# Nanobody substitutions against a winged helix-turn-helix protein

The target is a winged helix-turn-helix domain-containing protein from Streptomyces umbrinus.

Target sequence: MGQGRAAVLQALEDGGTTSEAARRAGVTSATVSEHVRILREAGLTASVRDRNTMLHVPTPLGLSLLTANRSGEVRRRGTESEEAVVC

Starting nanobody, numbered sequentially along the chain: QVQLVESGGSLVQPGGSLRLSCAASGRTSSIKAMGWFRQAPGKEREFVAAILLSDGVTNYADSAKGRFTLSRDNTKNTVYLQMNSLKPDDTAVYYCAALELPLASGGDKLYDYWGQGTQVTVSS

Predicted complex (target, then binder):
Amino acid sequence: MGQGRAAVLQALEDGGTTSEAARRAGVTSATVSEHVRILREAGLTASVRDRNTMLHVPTPLGLSLLTANRSGEVRRRGTESEEAVVC
Amino acid sequence: QVQLVESGGSLVQPGGSLRLSCAASGRTSSIKAMGWFRQAPGKEREFVAAILLSDGVTNYADSAKGRFTLSRDNTKNTVYLQMNSLKPDDTAVYYCAALELPLASGGDKLYDYWGQGTQVTVSS
């Protein structure tokens, strides 16, 4: 539960649609929409309409928070372990 | 365990200026960002501006860009919102908020601590 918002913010590091963020974060699009609303209301993301598509991007604050969160609290998962890739 | 105290809210004429202050006290070492929100009558609370305390990076809502300046006192957990060229649409209760890491998982508010609010009224 708590990782959902952080995972969604991380999934949006380079920007993306709701469905792209859902795929990257491994959650439903409905879950992404809920977390994006909260992140946007907190000033960590912005949403920009591009024709028929809503693109979500991190704000400068959101990007700095992503960096600070990684530096202060590194979570090691099996998919991101140092053993996963040598080359 | 963190208390936020706002000050500076007042009645001001259109085109005027006002400076809000927010001081954090208590267990402030865990606070990573501070900012301002506002809620006008009949409207949802909205983000105004926030600053990350470690590097000073700021973000402003579109409504605040060019008119409001957020700054901080690096030796105190205090932030200031300088509001210039005020318009009637800026009338609202302004809330200071503070954010800890890691991010909270629940609730509809991401920021962990909130002040009581200070009323800003822009009226001729």

All structures and binding effects here are computed, and confirming them would take experiments.

1. K to Q at position 32, A to K at 104, G to S at 106 and K to E at 109, applied to the starting nanobody, yield a tighter predicted binder. In CDR3, positions 104 and 106 hydrogen bond to target R5 through their backbones before and after, while 109 only grazes it. CDR1 position 32 still has no steady contact. The pose shifts, adding a salt bridge from binder D108 to target R37 and packing of binder L52 on target L65. These may explain the gain, though no single substitution can be credited. This variant becomes the parent.

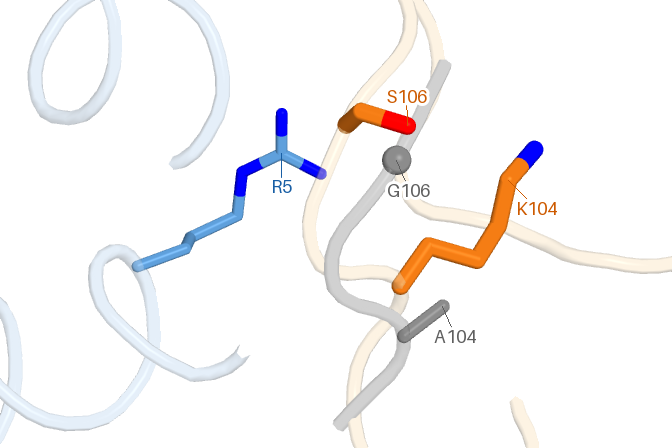
A to K at 104 and G to S at 106 beside target R5, with old side chains gray, new ones orange and target residues blue. Dashes in these pictures mark polar contacts in a single prediction; a bond that most other predictions lack is treated as absent in the text.

2. If V to F at position 57 and S to Q at 105 are tested, they should come out far behind the parent. In the parent, CDR2 residue V57 rests on target P60 and S64, and S105 hydrogen bonds to the backbone of target G2. Both replacements are larger and could crowd these spots, but the variant has no reliable pose to show it.

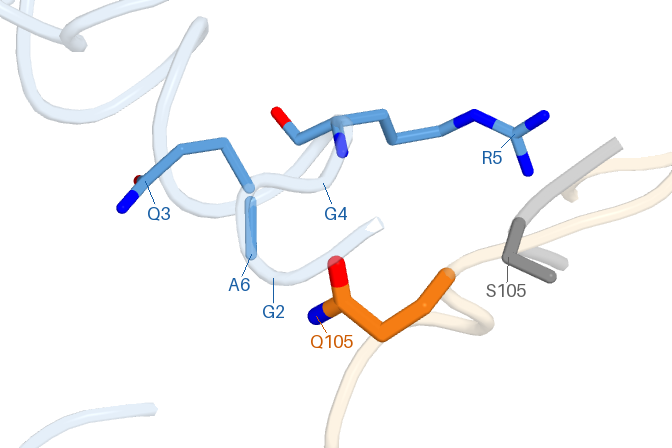
S to Q at 105, with target residues G2 through A6.

3. For T to L at position 58 with L to V at 103, the call is that predicted binding is down. Position 58 only brushes target P60 and L61 either way. Binder V103 keeps the packing on target L65 and adds a backbone hydrogen bond to N69. However, the pose moves and binder D108 loses its salt bridge, which may outweigh the new bond.

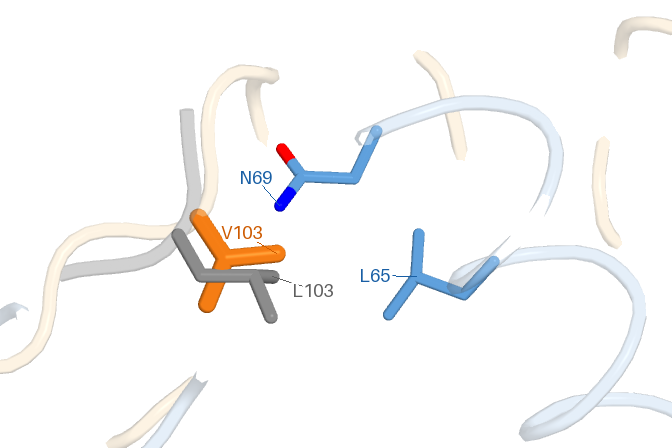
L to V at 103 near target L65 and N69, with the old binder laid onto the new pose.

4. The substitutions are L to F at position 99, L to Y at 103, K to Q at 104 and L to F at 110; predicted binding is greatly weakened. In the parent, L99 grazes target L65, L103 packs against it, K104 bonds to target R5, and L110 sits on target A42 and L44. Three aromatic rings may be too much bulk here, but no dependable pose emerges and the cause stays open.

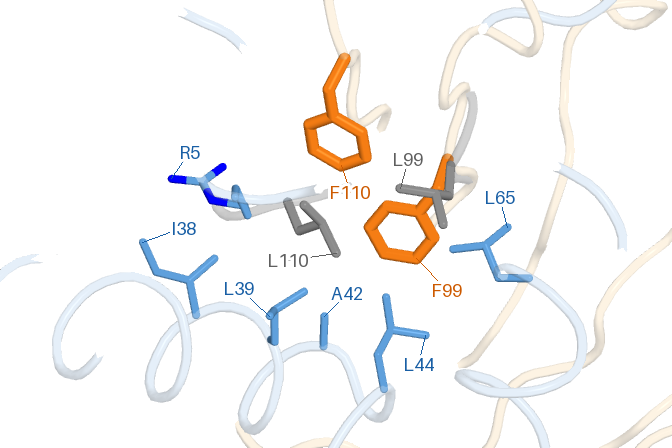
L to F at 110 and 99 with target R5, A42, L44 and L65, the variant laid onto the parent's pose.

5. With L to F at position 52, S to N at 105, G to D at 107 and D to S at 108, affinity is estimated to be lower than the parent's. In CDR2, F52 adds target L61 to its contacts with S64 and L65, and D107 keeps the backbone bond to target R5. But N105 gives up the bond to target G2, and S108 cannot form the salt bridge. In the shifted pose, binder V57 also leaves target S64 and binder K104 releases R5. The extra packing apparently cannot offset these losses.

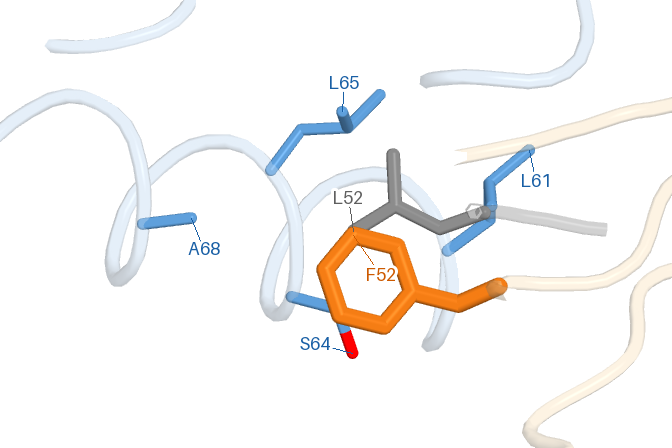
L to F at 52, with target L61, S64, L65 and A68.

6. Against the target, L to D at position 52 makes for a much better predicted binder. The aspartate still packs on target S64 and L65, and its carboxylate can accept a hydrogen bond from S64, which leucine cannot. The pose adjusts: binder A33 meets target L65, binder L101 leaves it, and the backbone of binder L103 bonds to target N69. A short polar group seems to suit this spot beside a serine. This variant is the new parent.

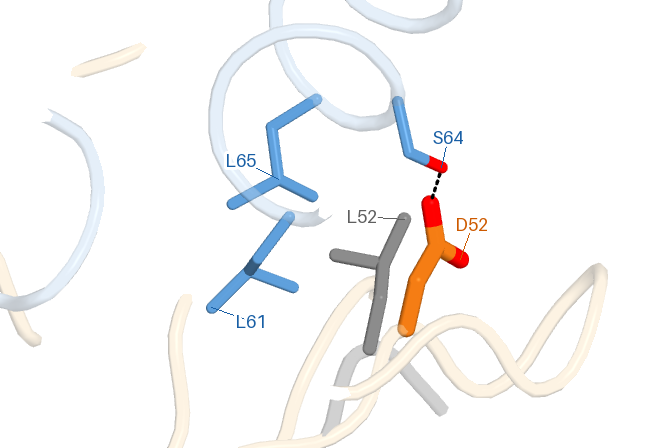
L to D at 52, with target L61, S64 and L65.

7. S to N at position 29 and L to F at 101 yield a looser predicted binder. CDR1 position 29 makes no steady contact in either form. Binder F101 adds target L65 to the leucine's contacts with A68 and N69, but binder L103 loses its backbone bond to N69. The ring may displace the neighboring loop.

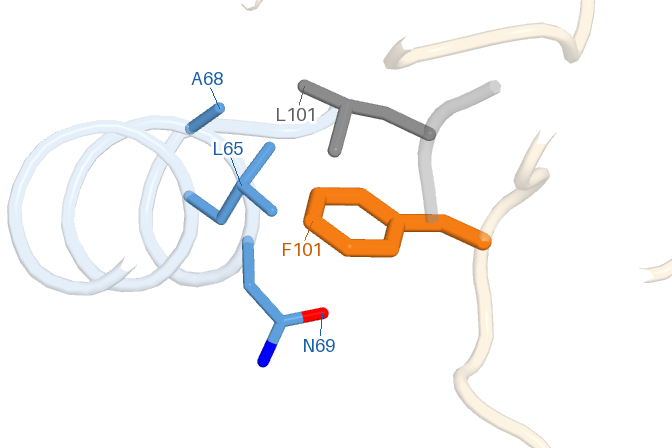
L to F at 101, with target L65, A68 and N69.

8. A variant with D to G at position 55, K to A at 104, G to L at 107 and D to S at 108 should fall far behind the parent. Binder L107 retains the backbone bond to target R5, but the pose shifts and three polar links disappear: binder D55 to target S64, K104 to R5, and D108 to R37. Their combined loss is a plausible cause.

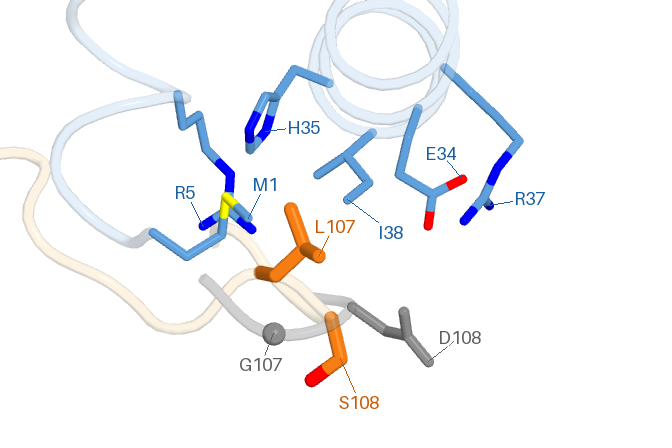
G to L at 107 and D to S at 108, with target R5, R37 and I38.

9. The call for A to S at position 33, I to P at 51, T to L at 58 and L to F at 101 is that predicted binding is sharply down. In the parent, A33 packs on target L65 and L101 on target A68 and N69, while I51 and T58 lightly touch target L61. Proline could distort the strand leading into CDR2, but without a trustworthy pose this is conjecture.

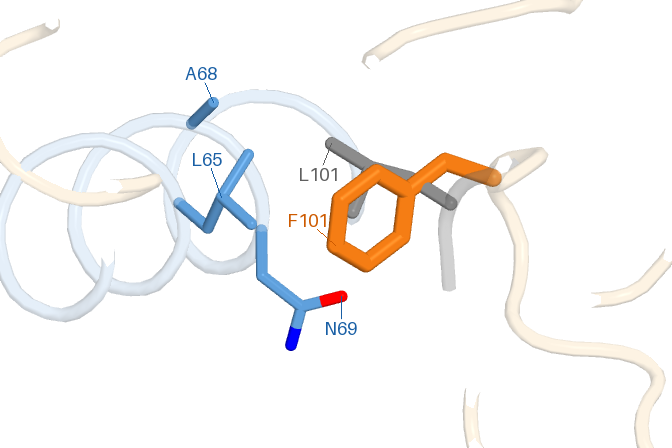
L to F at 101 with target L65, A68 and N69, the variant laid onto the parent's pose.

10. The substitutions are T to I at position 58 and L to F at 110; computed binding is much weakened. Binder I58 loses the threonine's faint contacts. F110 reaches beyond target A42 and L44 to R5 and L39, and the backbone of binder E109 bonds to R5. Yet the pose shifts and the D108 salt bridge breaks, so the ring may gain its contacts at the expense of the overall fit.

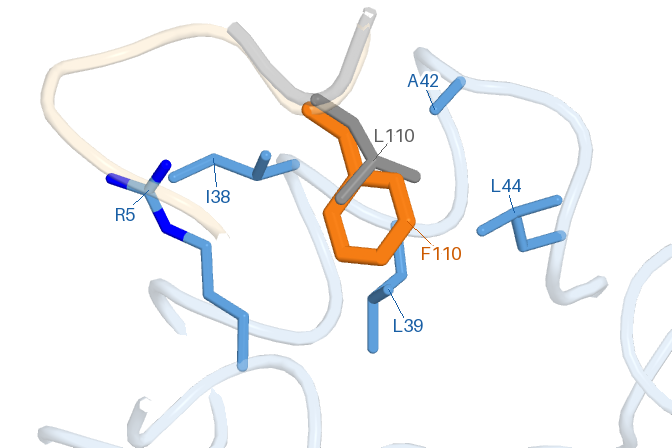
L to F at 110, with target R5, I38, L39, A42 and L44.

11. With L to I at position 103 and E to K at 109, affinity is estimated to be higher than the parent's. Binder I103 keeps the packing and backbone bond at target N69 and also packs on R5. Position 109, back to its starting lysine, still only skims target R5 and I38. Binder S105 gains two hydrogen bonds with R5, and binder L110 reaches target L39. Isoleucine's shape may seat the loop better, although the two substitutions are not separated. Both carry forward into the new parent.

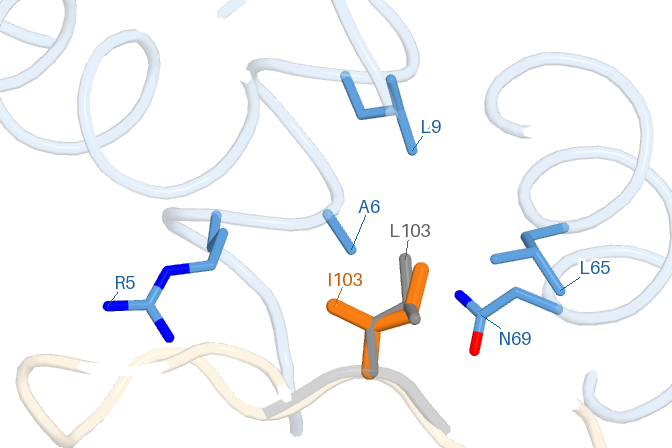
L to I at 103, with target R5, L65 and N69.

12. I to F at position 51, T to R at 58, P to L at 102 and K to S at 104 make for a far worse predicted binder. Positions 51 and 58 stay marginal. Binder L102 trades a light touch on target N69 for packing on A6, and binder S105 and L110 gain contacts with target G2 and I38, respectively. However, position 104 loses its bond to target R5, binder I103 comes off R5, and binder L101 leaves target A68 and N69. Removing the proline may let CDR3 rearrange unfavorably.

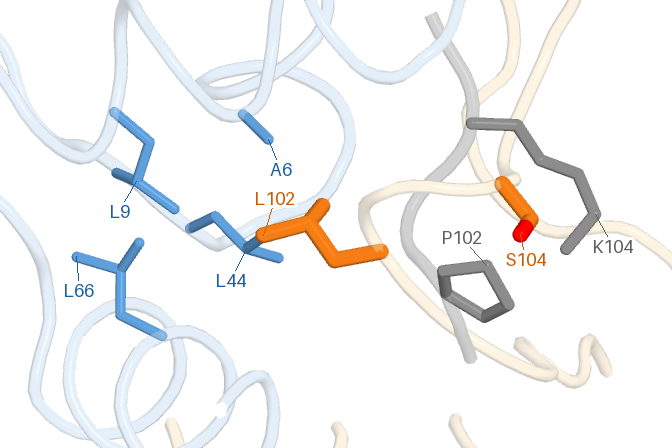
P to L at 102 and K to S at 104 near target A6 and L9, with the old binder laid onto the new pose.

13. I to S at position 103 yields a much looser predicted binder. Serine loses the isoleucine's contacts with target R5 and N69 and merely grazes G2. Binder K104 and S105 each lose a bond to R5, and binder L110 leaves target L39, while binder K109 gains a backbone bond to R5. This lone substitution suggests that hydrophobic bulk at 103 holds much of CDR3 in place.

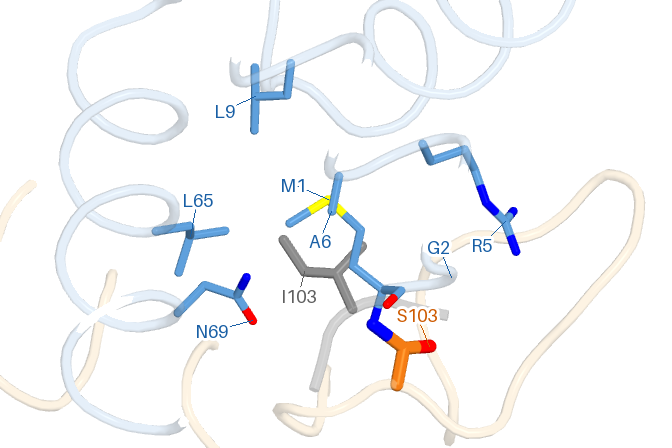
I to S at 103, with target G2, R5 and N69.

14. If V to L at position 57 is tested, it should come out behind the parent. Leucine keeps the contact with target S64 but loses P60. Valine branches closer to the backbone, which probably lets it fit against both.

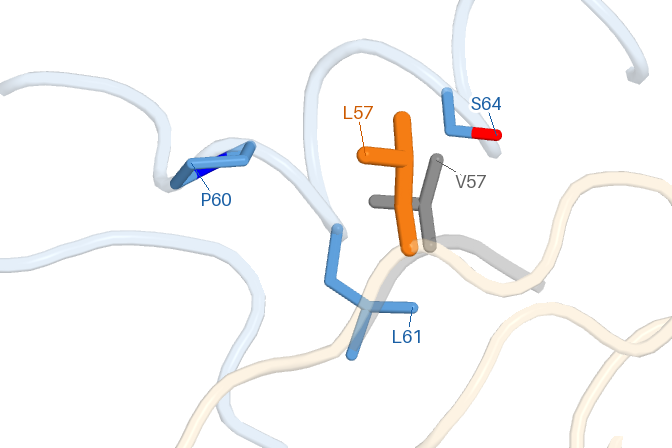
V to L at 57, with target P60, L61 and S64.

15. For L to V at position 101, predicted binding is down. The shorter side chain touches target N69 but no longer A68, and binder S105 loses two hydrogen bonds with target R5. Leucine's reach appears to help position the loop.

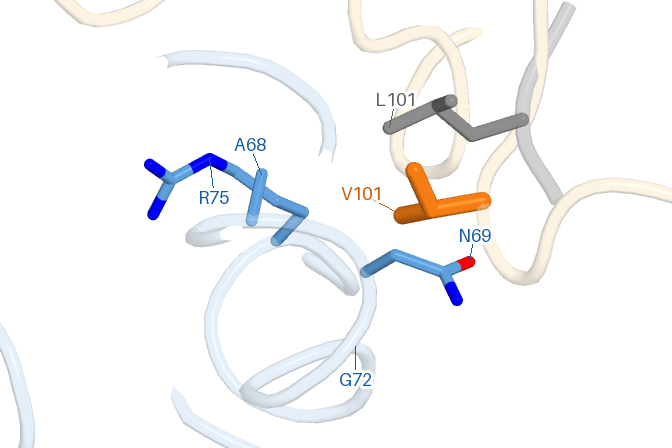
L to V at 101, with target A68 and N69.

16. The substitutions are V to H at position 57 and L to W at 101; predicted binding is greatly weakened. Binder H57 keeps target S64 but loses P60. W101 retains target N69 and exchanges A68 for L9 and L65. The pose shifts, binder Q32 bonds to N69, and binder I103 gives up both its N69 contacts while picking up target A6. The large ring may push I103 aside, though H57 could share the blame.

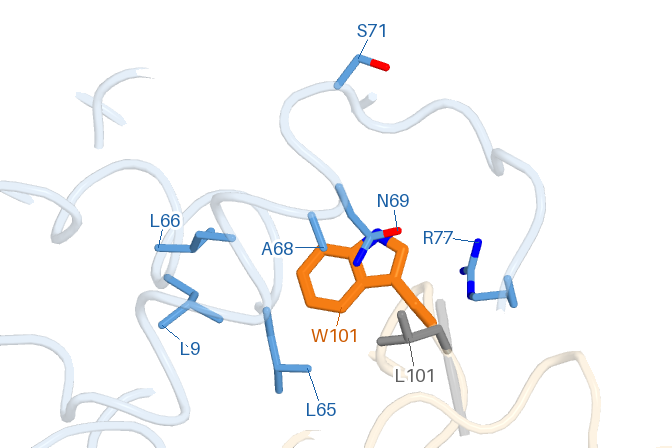
L to W at 101, with target L9, L65, A68 and N69.

The best design overall is variant 11, predicted with a confident interface to bind far better than the start. It differs from the start by Q32, D52, I103, K104 and S106.

Final sequence: QVQLVESGGSLVQPGGSLRLSCAASGRTSSIQAMGWFRQAPGKEREFVAAIDLSDGVTNYADSAKGRFTLSRDNTKNTVYLQMNSLKPDDTAVYYCAALELPIKSSGDKLYDYWGQGTQVTVSS

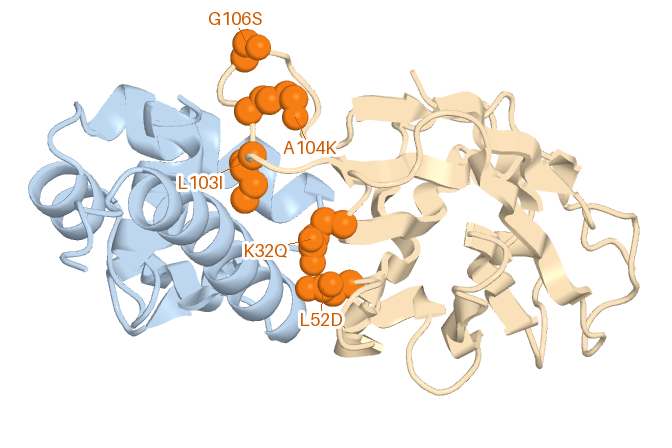
The final complex, with the target pale blue, the binder pale orange and side chains that differ from the start as orange spheres.

The predictions favor a binder that holds both target R5 and the helix running from P60 to N69. R5 is engaged largely through the backbone of binder residues 104 to 107, so loop shape likely matters most there. Along the helix, the favored binder side chains are aspartates at 52 and 55 to bond with target S64, a compact valine at 57 against P60, leucine at 101 against A68 and N69, and a hydrophobic residue at 103, isoleucine in the best design.

Binder L110 covers target L39, A42 and L44. Binder F47, N59 and Y111 hold the turn around target A42 and G43, though they are never varied. The salt bridge from binder D108 to target R37 tracks several earlier outcomes but is not among the final design's main contacts.

The predictions disfavor serine at binder position 103, leucine at 57 and valine at 101, each tested alone. Every variant adding an aromatic residue or replacing T58 also fares worse, always alongside other substitutions. Extra packing is not expected to help when it costs the hydrogen bonds already in place.